User: The target is the CRISPR system Cms protein Csm2, from Bacteroidota.

Target sequence: MKQTLEDMLSNGIKDLSALEDLGKDLKEIKTTQIRKFFGSMRQIQADFGNRSGEIIMLEPRLAYAKGKAKKESQPGLDKLYKSLSPLIKKIDNDKAKFDSFVRIVEAIVAYHKYYGGQE

Starting minibinder: MDRLEFIEELLEALRKYMPINPRAVLRLMMEIREDLREDVDDAGSPEEYEDQRKAYDVFMEAFRAFLRSARARGGEEFEDFEEEEEEDEE

Predicted structure:
């Protein structure tokens, strides 16, 4: 039984298996868009009081990354987009939810690097 | 083909966020501009080049329109964005 990402957003990460699967599905991706997404997210986190209004822009960043992906990467990115897009919309300026979202993305990126090893 | 459709869907989504946070929208569009320019440079055939160039041009037309709209409401608040792209030798 895999914990849902929505449950992770509300209650914290209790099971990494879904995040590992998402990261594994991204292992062949060579796009800088994932790195830009991660960087933007961390910049918002570092200045949440002034930049929480930018959280919603993380969705178009993901959509763009999906649209650019090579054919072999599209299934993984589509899964990532469908998994994360609803979460972004549910953060609604809640710092605890945003911090949980950051931890979710960090785990996915870590698994991506572990399985793919590419930037 | 599907590249233009993707760009138009992206622009529609970005238009929805313009009233909420126009500066964030424009910043993202500047990043996408550079990325799309790289796609043009990396095209592997004349056919791919035309598709990539067309997508870039459509995106830039929208970017300029978004910027003009933002400037009309915000004045100098958006001076740090470039309206013009590099000159095209077509």
């Amino acid at each position: 039984m895999k914990q849902t990402l929505e449950d992770m957003l509300s209650n914290g990460i209790k099971d990494l298996s879904a995040l590992e699967d998402l990261g594994k599905d991204l292992k062949e991706i060579k796009t800088t868009q994932i790195r830009k997404f991660f960087g933007s997210m961390r910049q918002i986190q570092a200045d949440f009081g002034n930049r929480s209004g930018e959280i919603i822009m993380l969705e178009p960043r993901l959509a763009y990354a999906k649209g650019k992906a090579k054919k072999e990467s599209q299934p993984g990115l589509d899964k990532l987009y469908k998994s994360l897009s609803p979460l972004i919309k549910k953060i609604d300026n809640d710092k605890a939810k945003f911090d949980s979202f950051v931890r979710i993305v960090e785990a996915i990126v870590a698994y991506h690097k572990y399985y793919g090893g590419q930037e | 083909m599907d590249r233009l459709e993707f760009i138009e869907e992206l622009l529609e989504a970005l238009r929805k966020y313009m009233p909420i946070n126009p500066r964030a929208v424009l910043r993202l569009m500047m990043e996408i501009r550079e990325d799309l320019r790289e796609d043009v440079d990396d095209a592997g055939s004349p056919e791919e080049y035309e598709d990539q160039r067309k997508a870039y041009d459509v995106f830039m037309e929208a970017f300029r329109a978004f910027l003009r709209s933002a400037r009309a409401r915000g004045g100098e608040e958006f001076e740090d964005f470039e309206e013009e792209e590099e000159e095209d030798e077509e």

Model: All structures and binding effects here are computed, and none is measured.

User: Say whether Y17→L + L28→F + I32→V in the binder raises binding.

Model: It does, by a large predicted margin, and this design becomes the reference. On binder helix 2, F28 keeps leucine's contacts with target M57, P60 and R61 and also reaches Y64, which the smaller V32 still touches. On helix 1, L17 stays against target I56 and P60 but gives up M57 and a hydrogen bond to E59, while binder I20 now meets I56. Better nonpolar packing is a plausible cause, though no single replacement can take the credit.

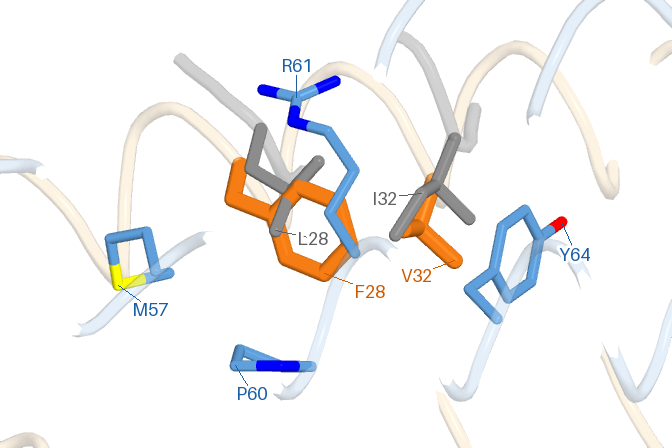
L28→F and I32→V beside target M57, P60, R61 and Y64, with old side chains gray, new ones orange and target residues blue. Each close-up shows one of several predicted models, with close polar atoms joined by dashes; the text goes by what most predictions agree on, which may be fewer bonds.

User: Assess whether N21→W + A24→K + D35→F damages binding to the target.

Model: It does; predicted binding suffers badly. In the reference, the binder's loop residue N21 hydrogen-bonds to the backbone of target G53. On helix 2, A24 rests on target M57, and D35 bonds with Q33, Y64 and K68. The variant has no reliable modelled placement, so its contacts are unknown.

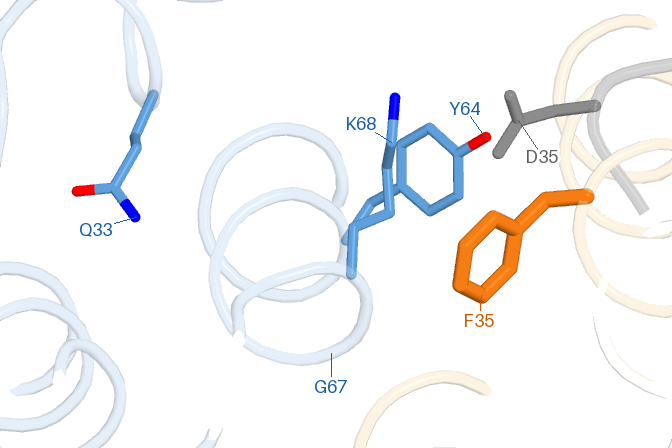
D35→F near target Q33, Y64, G67 and K68.

User: Tell me what I20→R + E31→Q + L36→V does to affinity for the target.

Model: It lowers predicted affinity sharply. On helix 2, Q31 trades glutamate's salt bridges with target K36 and R61 for a hydrogen bond to R61, which may be costly. R20 puts a charged side chain against the target's nonpolar I56. Position 36 only grazes target Y64 either way, and binder F28 loses that ring.

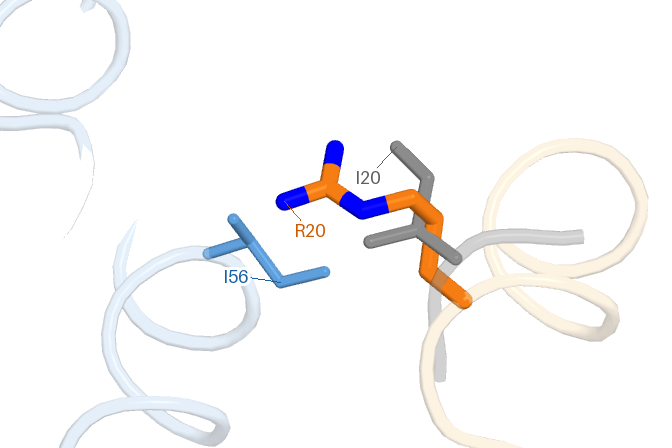
I20→R beside target I56.

User: Does V25→M + L36→F strengthen how the binder holds onto the target?

Model: No, predicted binding gets much weaker. V25 on helix 2 sits against target M57, whereas the longer methionine hardly reaches it, suggesting a poorer fit. Binder L17 picks up M57, and F36 remains marginal to target Y64.

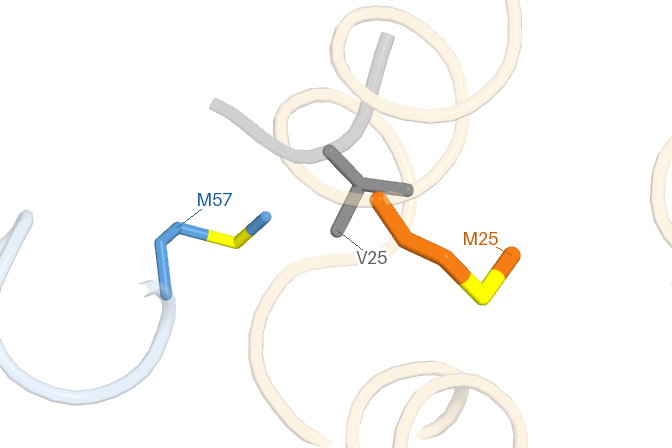
V25→M beside target M57.

User: Does M1→Q + D35→K weaken the interaction between the binder and the target?

Model: Yes, the modelled interaction weakens greatly. K35 still lies against target Y64, but loses the hydrogen bonds to Q33 and Y64 and the salt bridge to K68, and brings a positive charge near target K36. Binder F28 also leaves Y64. Charge reversal is the likelier cause, since the binder's first residue only brushes target Q74 in either form.

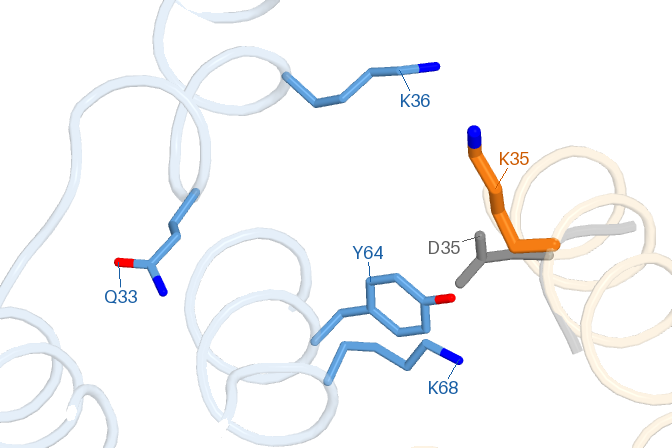
D35→K among target Q33, K36, Y64 and K68.

User: Say whether L17→Y + F28→W + L36→V raises binding.

Model: It doesn't; it lowers predicted binding steeply. Y17 regains target M57 and the hydrogen bond to E59, W28 touches the same residues as phenylalanine, and V36 stays peripheral. Only binder A24 loses its hold on M57, so the contacts explain little of the drop.

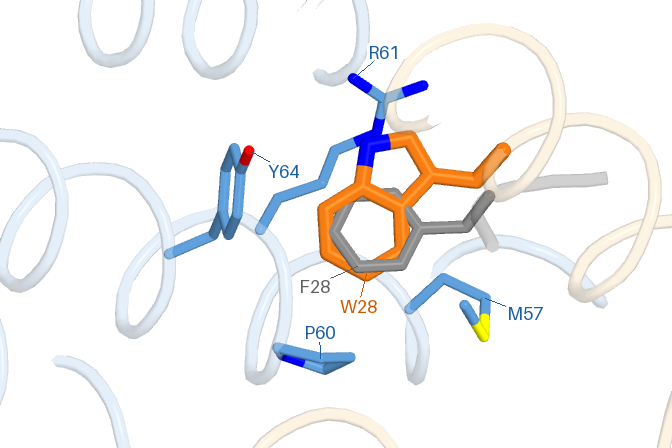
F28→W against target M57, P60, R61 and Y64.

User: Assess whether A24→V + F28→W damages binding to the target.

Model: It does; predicted binding suffers heavily. V24 adds target E54 to its M57 contact, W28 keeps the same partners, and binder R3 comes near the like-charged target K68. Both tryptophan variants fare poorly, hinting that the larger ring fits less well, though neither tests it alone.

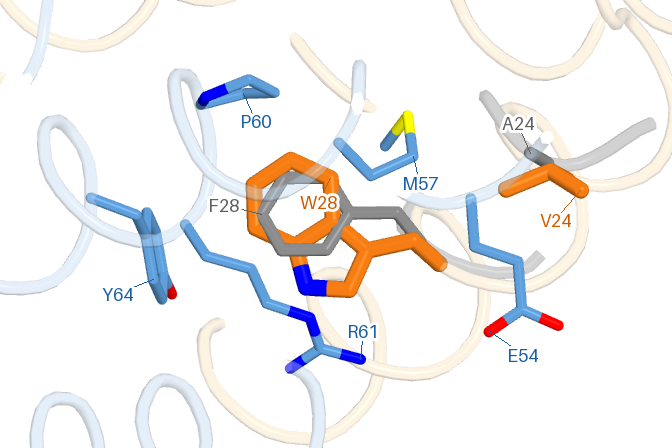
A24→V and F28→W near target E54, M57, P60, R61 and Y64.

User: Tell me what F6→V + V32→I + D39→N does to affinity for the target.

Model: It lowers predicted affinity. On helix 1, V6 keeps target Y64 and G67 but no longer reaches K68, and on helix 2, neutral N39 forfeits the salt bridge to that same lysine. I32 still meets target Y64, while binder F28 loses it and binder D35 loses its bond to target Q33. A looser grip around K68 may contribute.

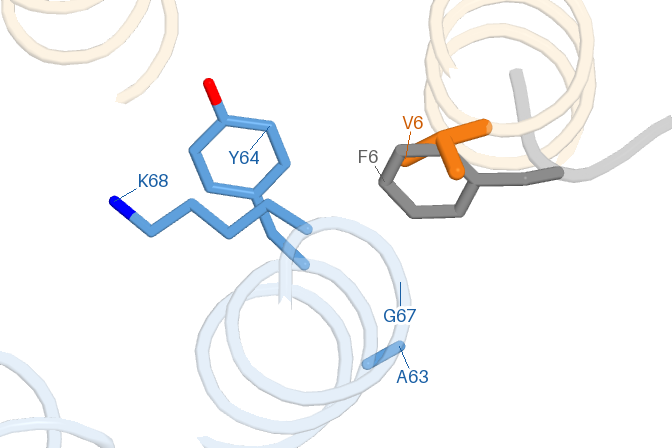
F6→V near target A63, Y64, G67 and K68.

User: Does M1→L + V25→A strengthen how the binder holds onto the target?

Model: No, computed binding gets far weaker. L1 skims target Q74 as methionine does. A25 still touches target M57, and binder L17 joins it there. Alanine may offer too little nonpolar surface, but the contacts show no clear loss.

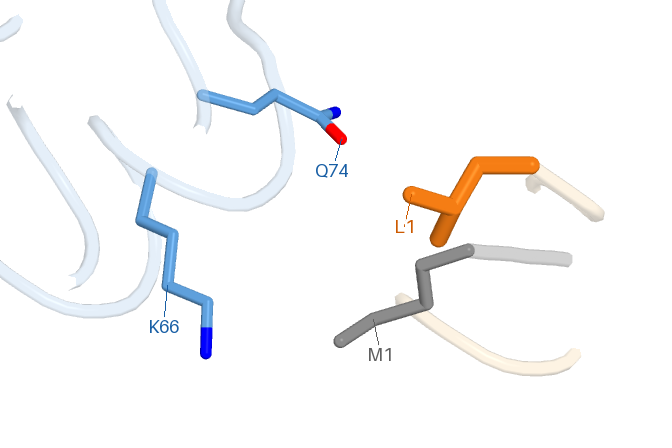
M1→L near target K66 and Q74.

User: Does F6→Y + V25→A weaken the interaction between the binder and the target?

Model: Yes, the predicted weakening is large. Y6 retains target Y64, G67 and K68, and A25 retains M57, which binder L17 again reaches. Binder D35 leans on target K68 and loses its bond to Q33. A second steep drop with A25 casts suspicion on it without clearing the tyrosine.

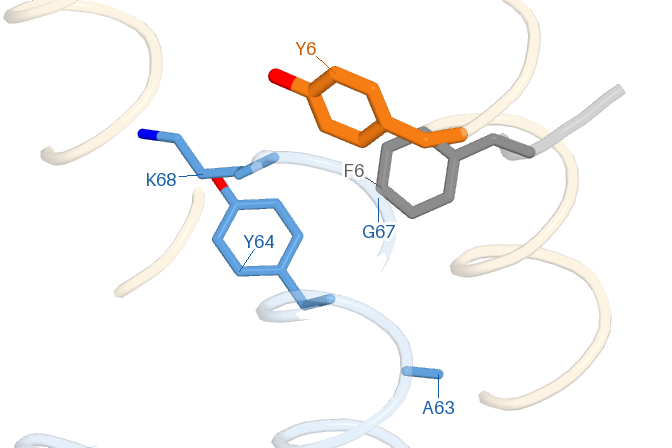
F6→Y near target A63, Y64, G67 and K68.

User: Say whether A13→M + D51→E raises binding.

Model: It does in the prediction, and this design becomes the reference. A13 on helix 1 has no lasting target contact, but methionine extends to target E59, P60 and A63. Position 51 on helix 3 stays out of contact, so the added packing probably explains the gain, although the replacements aren't tested separately.

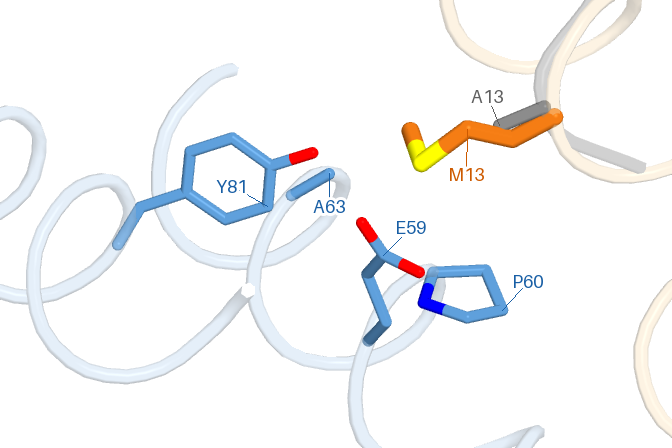
A13→M near target E59, P60, A63 and Y81.

User: Assess whether D2→S + L10→F + K54→E damages binding to the target.

Model: It doesn't; predicted binding is stable, and the reference is kept. F10 on helix 1 covers target P60 and Y64 just as leucine does, so either nonpolar side chain seems adequate. Binder positions 2 and 54 don't engage the target before or after.

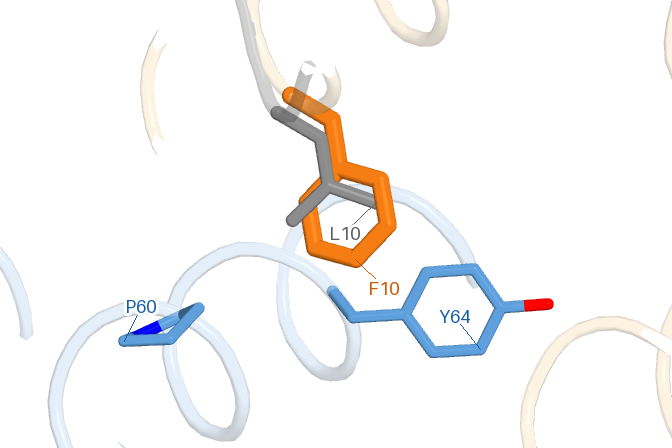
L10→F beside target P60 and Y64.

User: Tell me what E50→R + K54→E + S69→R does to affinity for the target.

Model: It leaves predicted affinity about unchanged. All three lie on binder helix 3 with no persistent target contact, which probably explains why even charge reversals are tolerated.

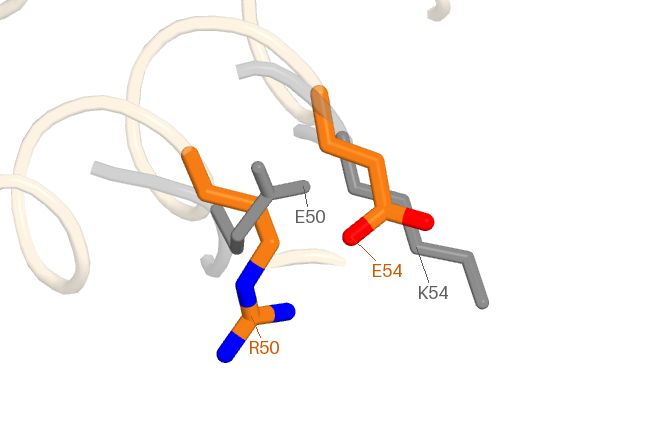
E50→R and K54→E, with no target residue close enough to be drawn.

User: Does L14→H + M18→L + G74→T strengthen how the binder holds onto the target?

Model: No, modelled binding gets much weaker. H14 on helix 1 still meets target P60, but a polar ring may suit proline less than leucine does. Binder E31 also loses its salt bridge to target K36. Binder positions 18 and 74 stay off the target, though they could affect the fold.

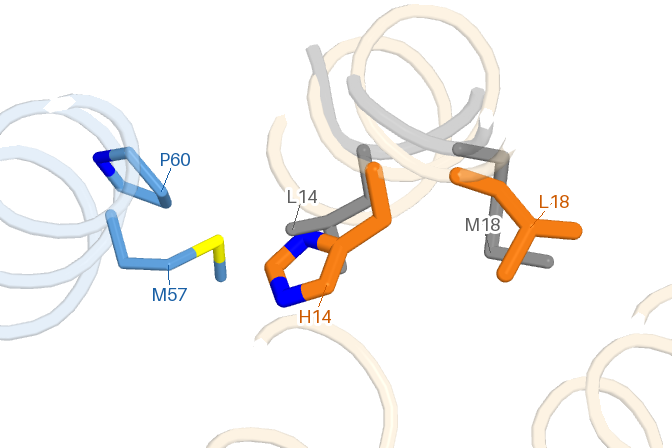
L14→H and M18→L near target M57 and P60.

User: Does R3→M + E85→A weaken the interaction between the binder and the target?

Model: No, the predicted interaction is essentially unaffected. Helix 1 loses only R3's glancing touch on target K68, and the binder's loop position 85 has no stable contact in either form.

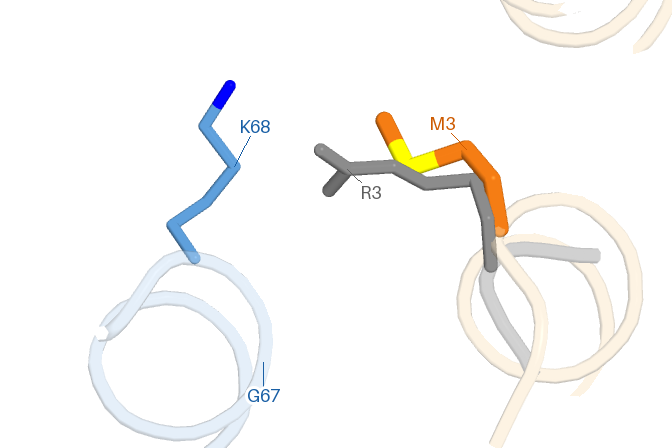
R3→M near target G67 and K68.

User: Say whether R3→D + V25→F raises binding.

Model: It doesn't; it lowers predicted binding. D3 loses the faint contact with target K68, which the previous round suggests is dispensable. F25 scarcely touches target M57, where valine sits snugly, making it the stronger suspect.

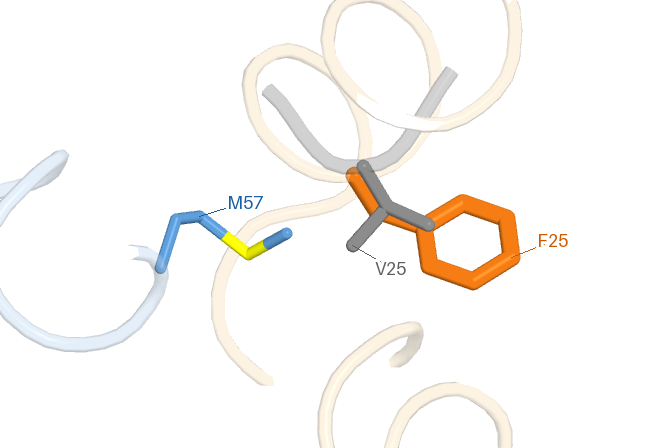
V25→F beside target M57.

User: Assess whether K16→R + E38→Q + K54→E damages binding to the target.

Model: It doesn't; predicted binding holds steady, and the reference stays. These positions, on binder helices 1, 2 and 3 respectively, form no sustained target contact with either side chain.

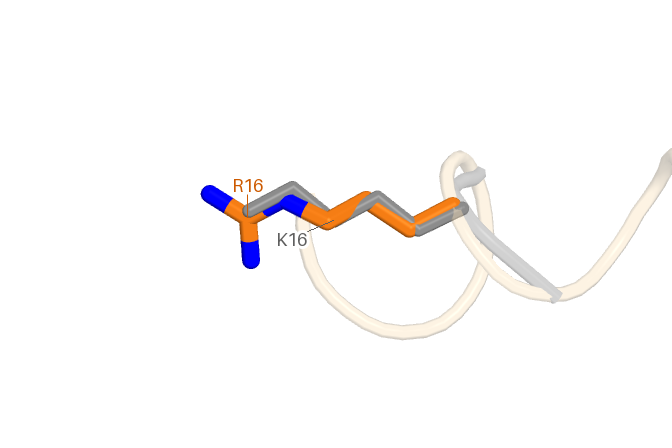
K16→R, with no target residue near enough to be drawn.

User: Which design comes out best, and what does this target want from a binder?

Model: The best carries Y17→L + L28→F + I32→V and A13→M + D51→E. It is predicted to bind far better than the start, with a confidently modelled interface.

Its sequence: MDRLEFIEELLEMLRKLMPINPRAVLRFMMEVREDLREDVDDAGSPEEYEEQRKAYDVFMEAFRAFLRSARARGGEEFEDFEEEEEEDEE

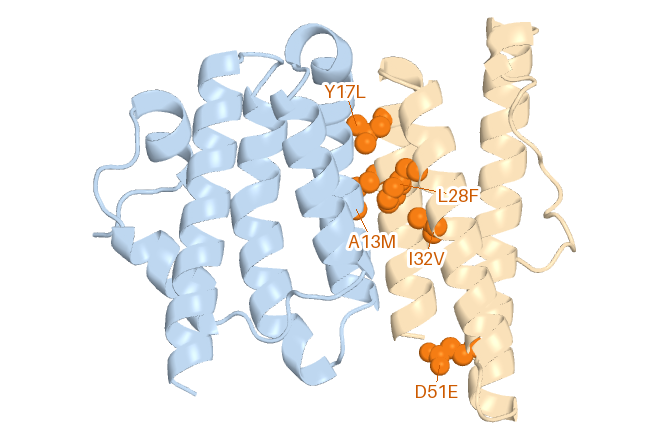
The whole final complex, with the target pale blue, the binder pale orange and side chains that differ from the start as orange spheres.

The predictions favor nonpolar side chains on binder helices 1 and 2 covering target I56, M57, P60, A63 and Y64. Helix 1 supplies F6, leucine or phenylalanine at 10, a long M13, and aliphatic L14, L17 and I20. Helix 2 supplies small A24, compact V25 and V32, and F28 spanning target M57 to Y64.

Around that patch, they favor binder acids facing target bases: E31 with K36 and R61, and D35 and D39 with K68. Binder N21 adds a hydrogen bond to the target's G53 backbone.

Although replacements always come in groups, the predictions argue against removing those acidic charges, resizing binder V25, or placing tryptophan at 28, histidine at 14 or arginine at 20. Swapping charges on binder helix 3 offers little predicted benefit.